# Design review of a minibinder against ribonucleoside-diphosphate reductase

The target is a ribonucleoside-diphosphate reductase from Hyphomicrobiales, possibly a single domain of the enzyme. The site is a set of strands bordered by loops and a stretch of helix.

Target sequence: MTRKPPPYKRRCFAFNFTHEGHLYRASASRYPDGRLAEIFLDVGKFNSPLQQNAETAAVLVSLLLQHGVDADTILHSVRGPIATALEMAVAP

Starting minibinder, 86 residues: GDEAEPELRDFRQVEARRPSPHFIRAAFRDPAHGIQAVGVAFLDDDDEPLESDITVDGKNASPAIVAAARRLARRGLDRQIRRFLQ

Predicted complex (target, then binder):
């Protein structure tokens, strides 16, 4: 793995939440200017549609963020646990 | 003590991935006890762990089996973190 410069722990944060009886674990990171850059979402399942859907949703949201789509715009367009994760990630 | 330590003979790793520089995931199963376990680790930009955690799913497994599975999955996740960060 290639080391990333310059590292700032405050740029990444982790959290969790329950959605429809399942515990989701999430992480989010920000660009130096404070805009949200990336989100991960995991439901702790193996070979499961819930896990596949959570991973895919997080990848797609991250791609949108990295292409400059505003987080609030994304939040109003998505549903399910990724929406909860994004809402928590943008909260102060 | 007198408490039997459960032996999870069929416990094995079934997944180890690093989908991005900030995320490591490993999964484990013990079919004999209906156990699935998933470990995740979130990393910052300098490969420092932000958080790691284990989820164990075993509806019909006793609490002792679940605890043993969690311990084994923790050890396995830590091994994979070291491997990916070598």
């Amino acid at each position: 793995m290639t080391r990333k410069p310059p590292p700032y722990k405050r740029r990444c944060f982790a959290f969790n939440f329950t959605h429809e009886g399942h515990l989701y674990r999430a992480s989010a990171s920000r660009y130096p200017d404070g805009r949200l850059a990336e989100i991960f979402l995991d439901v702790g399942k193996f070979n499961s549609p819930l896990q596949q859907n959570a991973e895919t949703a997080a990848v797609l949201v991250s791609l949108l963020l990295q292409h400059g789509v505003d987080a609030d715009t994304i939040l109003h367009s998505v549903r399910g646990p990724i929406a909860t994760a994004l809402e928590m990630a943008v909260a102060p | 003590g007198d408490e039997a330590e459960p032996e999870l003979r069929d416990f094995r790793q079934v997944e180890a991935r690093r989908p991005s520089p900030h995320f490591i995931r490993a999964a484990f199963r013990d079919p004999a006890h209906g156990i699935q376990a998933v470990g995740v680790a979130f990393l910052d930009d300098d490969d420092e762990p932000l958080e790691s955690d284990i989820t164990v799913d075993g509806k019909n497994a006793s609490p002792a089996i679940v605890a043993a599975a969690r311990r084994l999955a923790r050890r396995g996740l830590d091994r994979q973190i070291r491997r990916f960060l070598q």

The target's strands present C12 to A14, R25 to S27, F40 and D42. A loop carries G44, K45 and F46, while Q51 and E55 are helical. The binder meets this surface with four strands and their loops. All structures and outcomes here come from computation, and none is a measurement. Each round modifies the best design so far, and every substitution is on the binder.

1. The R25->Q variant's predicted affinity sinks far below that of the starting design. Binder R25, on strand 2, forms salt bridges with target D42 and E55, hydrogen-bonds to the backbone of target K45 and rests against target Q51. With glutamine, the binder cannot be placed reliably. A shorter, neutral side chain probably serves this acidic patch poorly, and the arginine stays.

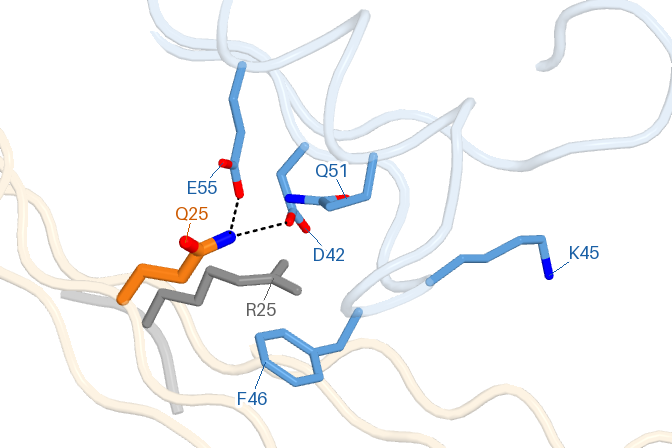
Binder R25->Q beside target D42, K45, Q51 and E55, with the old side chain gray, the new one orange and target residues blue. Throughout, dashed lines are the polar contacts of just the one model drawn; the discussion ignores those that don't recur across predictions.

2. With R25->K/D45->Q present, the binder's hold is expected to loosen. Lysine keeps the salt bridges to target D42 and E55 but loses the K45 backbone bond and the Q51 contact. Binder loop residue 45 goes from grazing target R11 to lying against K9 and R10. Charge alone may not replace arginine's branched hydrogen-bonding group, though either substitution could be responsible. Neither is kept.

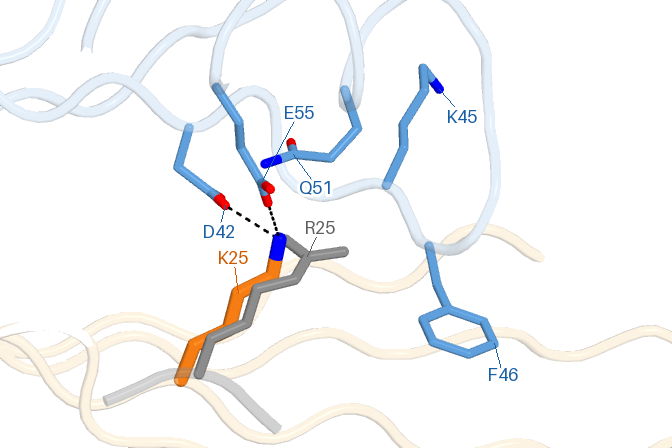
Binder R25->K with target D42, K45, F46, Q51 and E55.

3. Q36->V on the binder leaves predicted binding flat. This strand 3 position only brushes target F46, whether it holds glutamine or valine, so the hydrophobic replacement seems to find little to bury against. The starting design stands.

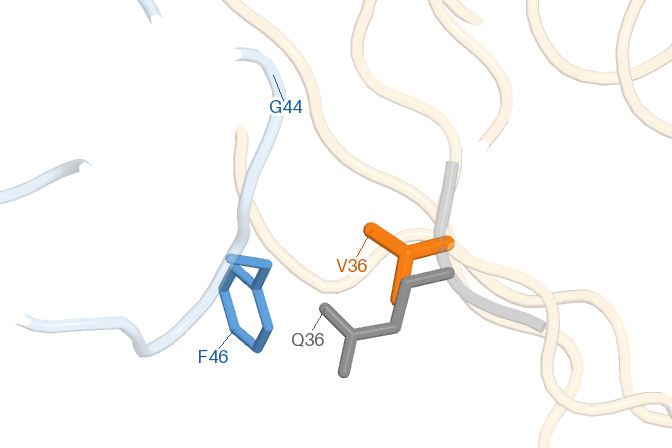
Binder Q36->V near target G44 and F46.

4. The change is R29->K, and the modelled hold is neither tighter nor looser. Both side chains lie against target F46 from strand 2. Each has a long aliphatic stem and a positive tip, which may make them interchangeable beside the ring. The lysine is not adopted.

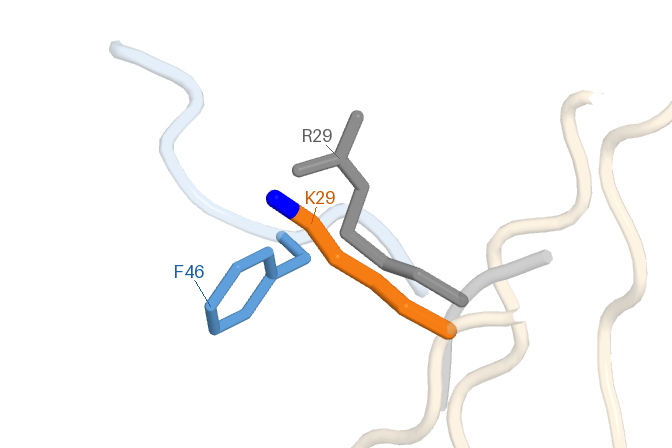
Binder R29->K beside target F46.

5. By the prediction, D44->R appears to be neutral. The loop aspartate skims target C12, and arginine extends that faint contact to F13 and A14. Binder P21 picks up target R10 while binder L50 loses target C12. Neither charge forms a salt bridge, which may explain the indifference, and D44 stays.

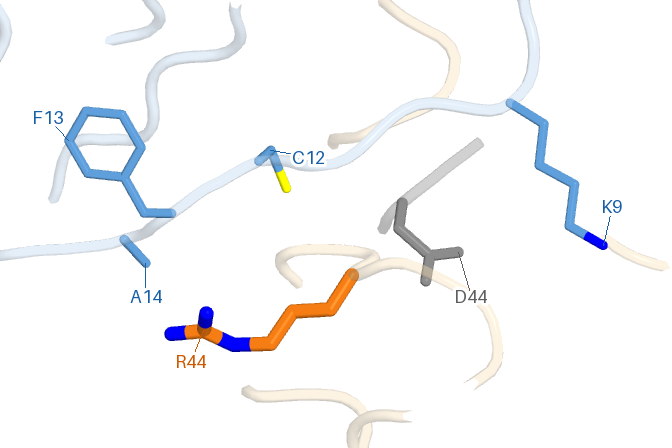
Binder D44->R with target K9, C12, F13 and A14.

6. The E15->D/I54->V variant's computed affinity falls below that of the best design so far. Residue 15, on strand 1, still meets target F46, and residue 54, on strand 4, remains at the fringe of target R25. Binder F23 loses its contact with target D42. Shortening these side chains may shift how the sheet sits, but the cost cannot be assigned to either, and both are dropped.

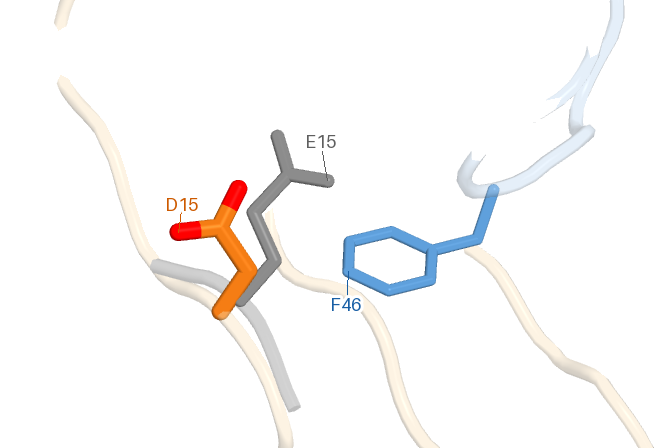
Binder E15->D beside target F46.

7. With H22->G in place, the hold is predicted to tighten greatly. The loop histidine rests on target C12, whereas glycine only grazes R10 and F40. The gains are elsewhere: binder F42 reaches target F40, binder D45 reaches target K9, and binder E15 no longer sits near the like charge of target E55. Removing bulk or freeing the backbone probably lets the binder settle better. This becomes the best design so far.

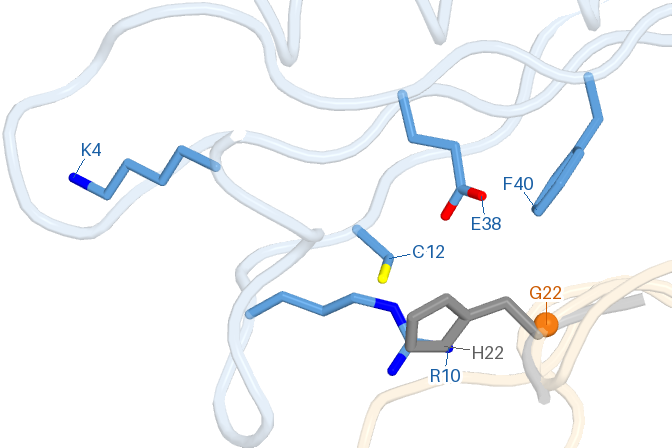
Binder H22->G with target R10, C12, E38 and F40.

8. L43->F/T55->A on the binder brings computed binding down. On strand 3, residue 43 gives up a backbone hydrogen bond to target R10 for glancing contact with R10 and C12. On strand 4, alanine still meets target G44 but lacks the hydroxyl for threonine's hydrogen bond to target R25. Either lost bond could account for the decline, and the pair is set aside.

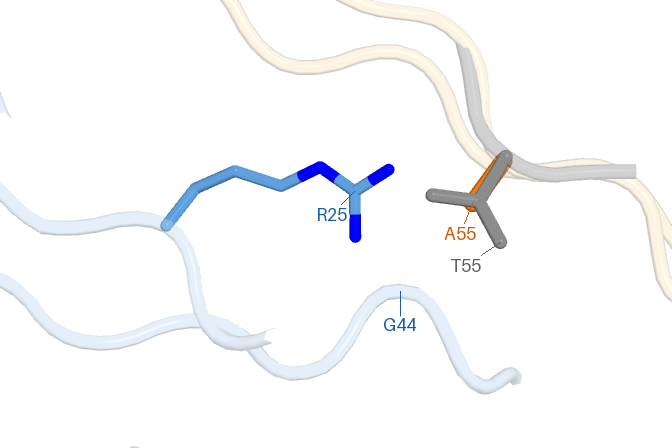
Binder T55->A with target R25 and G44.

9. The change is R29->Q/P49->I, and the predicted hold is tighter. Glutamine lies against target F46 as arginine does, without the charge. Loop residue 49 has no consistent target contact in either form, while binder D44 now settles against target C12. These contacts do not clearly explain the gain, and neither substitution is tested alone. Both are carried forward alongside G22.

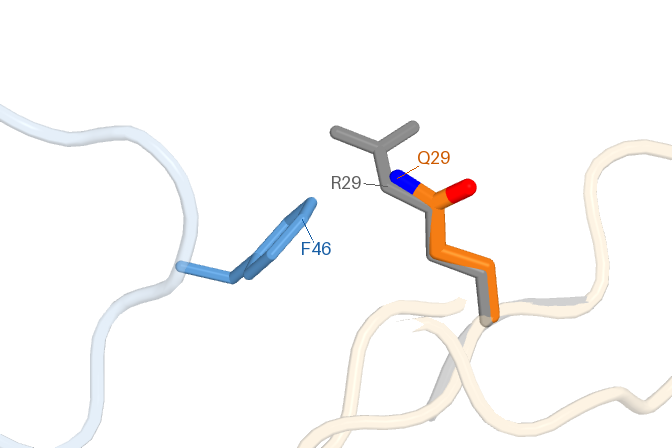
Binder R29->Q beside target F46.

10. In the computation, G22->I/R25->Q appears to compromise binding severely. No dependable arrangement of the complex emerges. Beforehand, binder G22 skims target F40, and binder R25 bonds to target D42, Q51 and the K45 backbone. R25->Q has the same effect alone in round 1, so it may suffice here, leaving isoleucine's share unknown. Both are discarded.

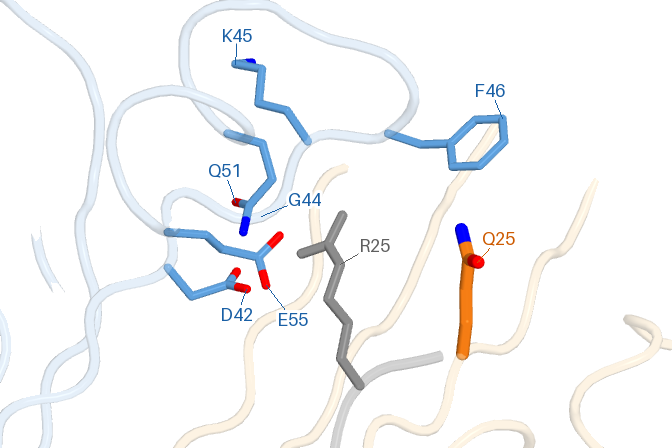
Binder R25->Q, overlaid on the earlier design's pose, with target D42, K45, Q51 and E55.

11. The F42->W variant's predicted affinity drops far below that of the best design so far. From strand 3, phenylalanine covers target R25, A26, S27 and F40. Tryptophan adds target A14 and a hydrogen bond to S27 but leaves F40. Binder R25 also loses its hydrogen bond to target Q51, though it regains the E55 salt bridge, and binder E15 again approaches that like charge. Contacts at target C12 and F13 slip too. The larger ring probably displaces its neighbours, so F42 stays.

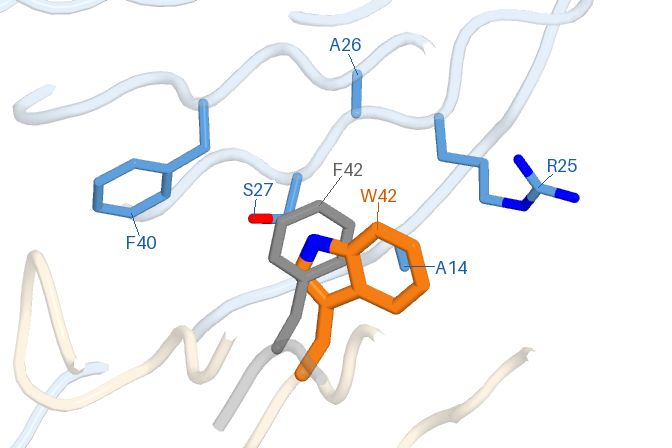
Binder F42->W with target A14, R25, A26, S27 and F40.

12. With D53->S present, the hold is expected to stay about the same. The strand 4 aspartate forms a salt bridge with target R25, and serine replaces it with a hydrogen bond while staying against that side chain. A neutral polar partner seems sufficient here, but brings no advantage, and D53 remains.

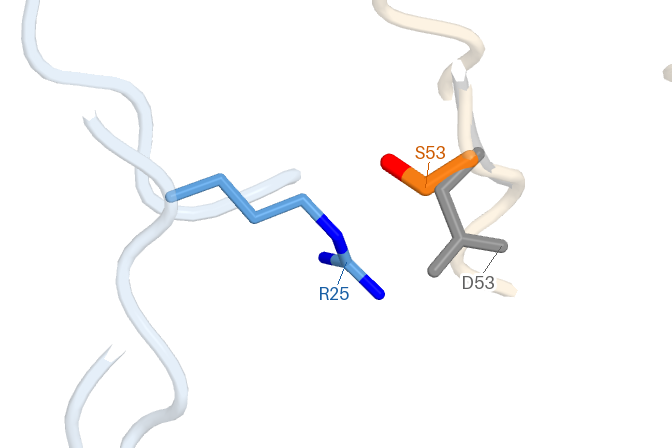
Binder D53->S beside target R25.

13. A27->G on the binder sends modelled binding sharply down. Alanine's methyl group, on strand 2, sits against target F46. Glycine hardly reaches the ring, and binder E15 loses it as well. The likely costs are a gap in hydrophobic packing and a less stable strand, since glycine makes the backbone more flexible. A27 is retained.

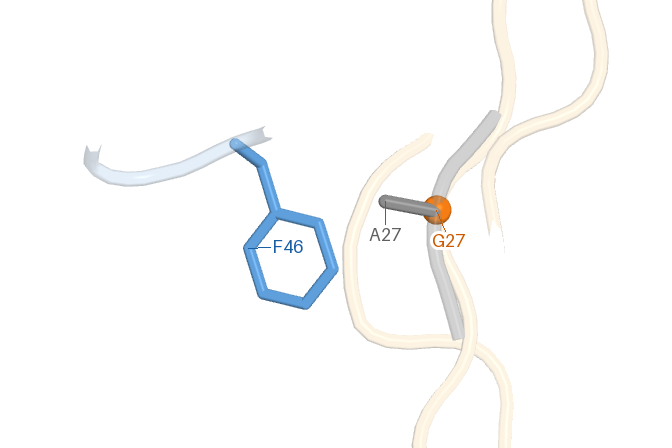
Binder A27->G beside target F46.

14. The change is F42->W/D53->Y, and the computed hold is looser. Tryptophan this time keeps phenylalanine's partners, including target F40, and adds target D42. Tyrosine lies against target R25 without a salt bridge. Hydrogen bonds from binder R25 to target Q51 and from binder T55 to target R25 disappear. The decline is milder than with tryptophan alone, so tyrosine may help accommodate it, but neither is kept.

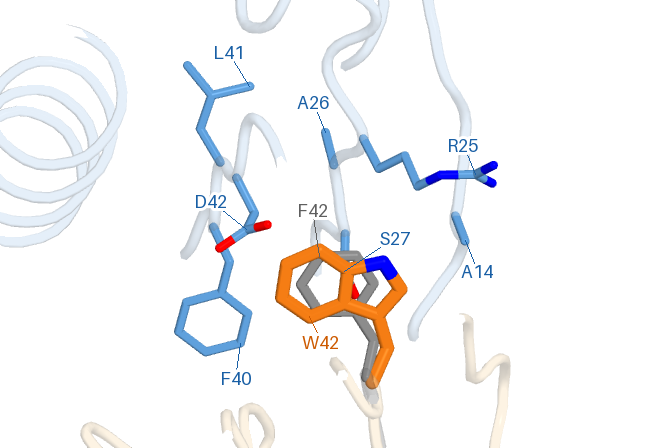
Binder F42->W with target R25, A26, S27, F40 and D42.

15. As modelled, R25->S/E51->M appears to weaken binding. Serine makes no lasting target contact, forfeiting arginine's bonds to target D42, K45 and Q51, and binder V38 loses target K45. Methionine extends residue 51's contact from target A14 to F15 and R25. That packing might cushion the loss of arginine, but it is never tested separately. The pair is not carried forward.

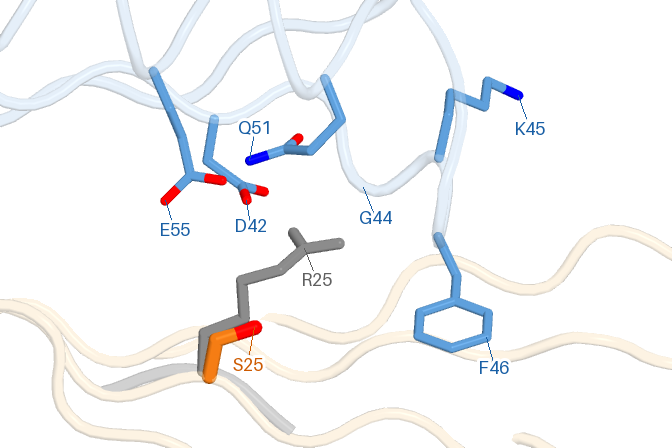
Binder R25->S with target D42, K45, Q51 and E55.

16. The F23->Y variant's predicted affinity rises above that of the best design so far. The strand 2 ring still lies against target F40, D42 and E55, and tyrosine adds hydrogen bonds to target D42 and Q51. Its hydroxyl seems well suited to this boundary between aromatic and polar surface, adding bonds while preserving the packing. Y23 is carried forward.

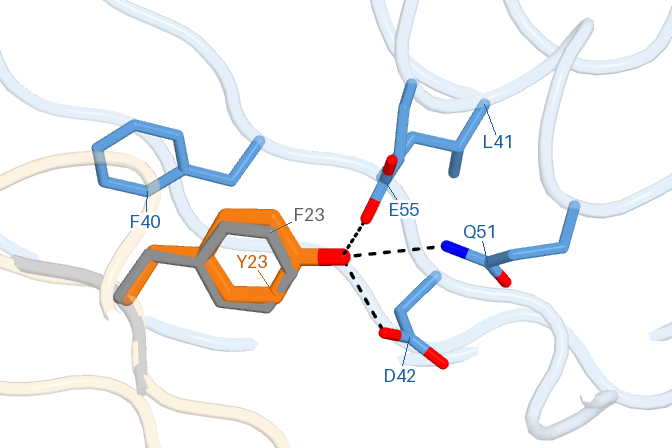
Binder F23->Y with target F40, D42, Q51 and E55.

17. With G22->H/Y23->R present, the hold is predicted to loosen greatly. Histidine gains a hydrogen bond to target E38. Arginine keeps target F40 and forms a salt bridge with D42, but gives up tyrosine's hydrogen bonds and E55 contact. Binder F42 loses target R25 and A26, and binder V38 loses target F46. The new polar contacts apparently cannot repay these losses. Round 7 makes histidine a suspect, though arginine may contribute, and both are dropped.

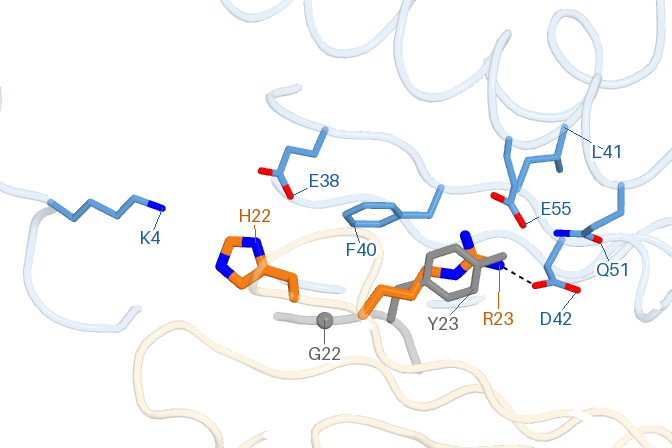
Binder G22->H/Y23->R with target E38, F40, D42, Q51 and E55.

18. F42->M on the binder takes predicted binding far down. Methionine keeps target R25 and S27 and adds A14, but loses A26 and F40. Binder Y23 also loses its hydrogen bond to target Q51 and its contact with E55, although the binder's loops make some new contacts. A flexible chain probably cannot stand in for the flat ring, and F42 stays.

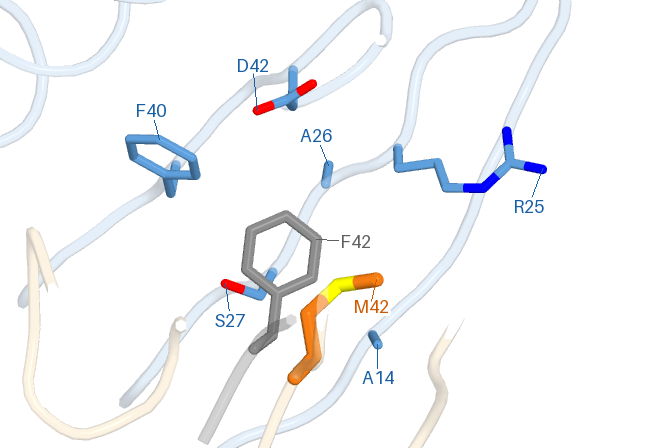
Binder F42->M with target A14, R25, A26, S27 and F40.

19. The change is D45->Y, and the modelled hold is much looser. In the best design so far, this loop aspartate lies against target Y8 and R10, forming a salt bridge with R10 and a hydrogen bond to its backbone. Tyrosine finds no stable partner, and binder T55 loses target G44. A small acidic side chain seems to suit this basic target loop much better than a bulky neutral one. D45 is retained.

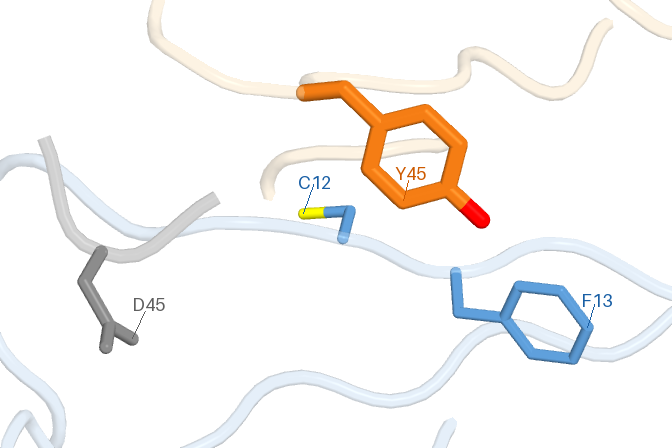
Binder D45->Y, with the old binder overlaid on the new pose, near target C12 and F13.

The best design overall comes from round 16 and carries H22->G/F23->Y/R29->Q/P49->I. Its interface is predicted with confidence, and its computed binding is far better than that of the starting design.

Final sequence: GDEAEPELRDFRQVEARRPSPGYIRAAFQDPAHGIQAVGVAFLDDDDEILESDITVDGKNASPAIVAAARRLARRGLDRQIRRFLQ

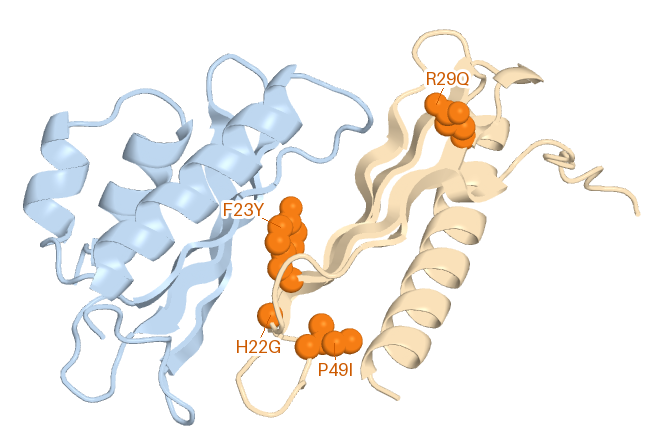
The whole final complex, with the target pale blue, the binder pale orange and side chains that differ from the start as orange spheres.

The predictions favor a binder that meets target D42 and Q51 with arginine at position 25 and tyrosine at 23. They favor phenylalanine at binder 42, spanning target R25 to S27 and F40, and alanine over glycine at binder 27, against target F46. In the binder's loops, they prefer glycine at 22 and aspartate at 45, the latter paired with target R10. Binder Q29 and I49 are supported only as a pair, as are E15 with I54 and L43 with T55.

Binder positions 36, 44 and 53 tolerate the single substitutions tried. The changes to avoid, on these predictions, are replacing binder R25, restoring histidine at 22, removing the methyl at 27, putting tryptophan or methionine at 42, and placing tyrosine at 45. A new hydrogen bond looks most useful when the surrounding packing survives it.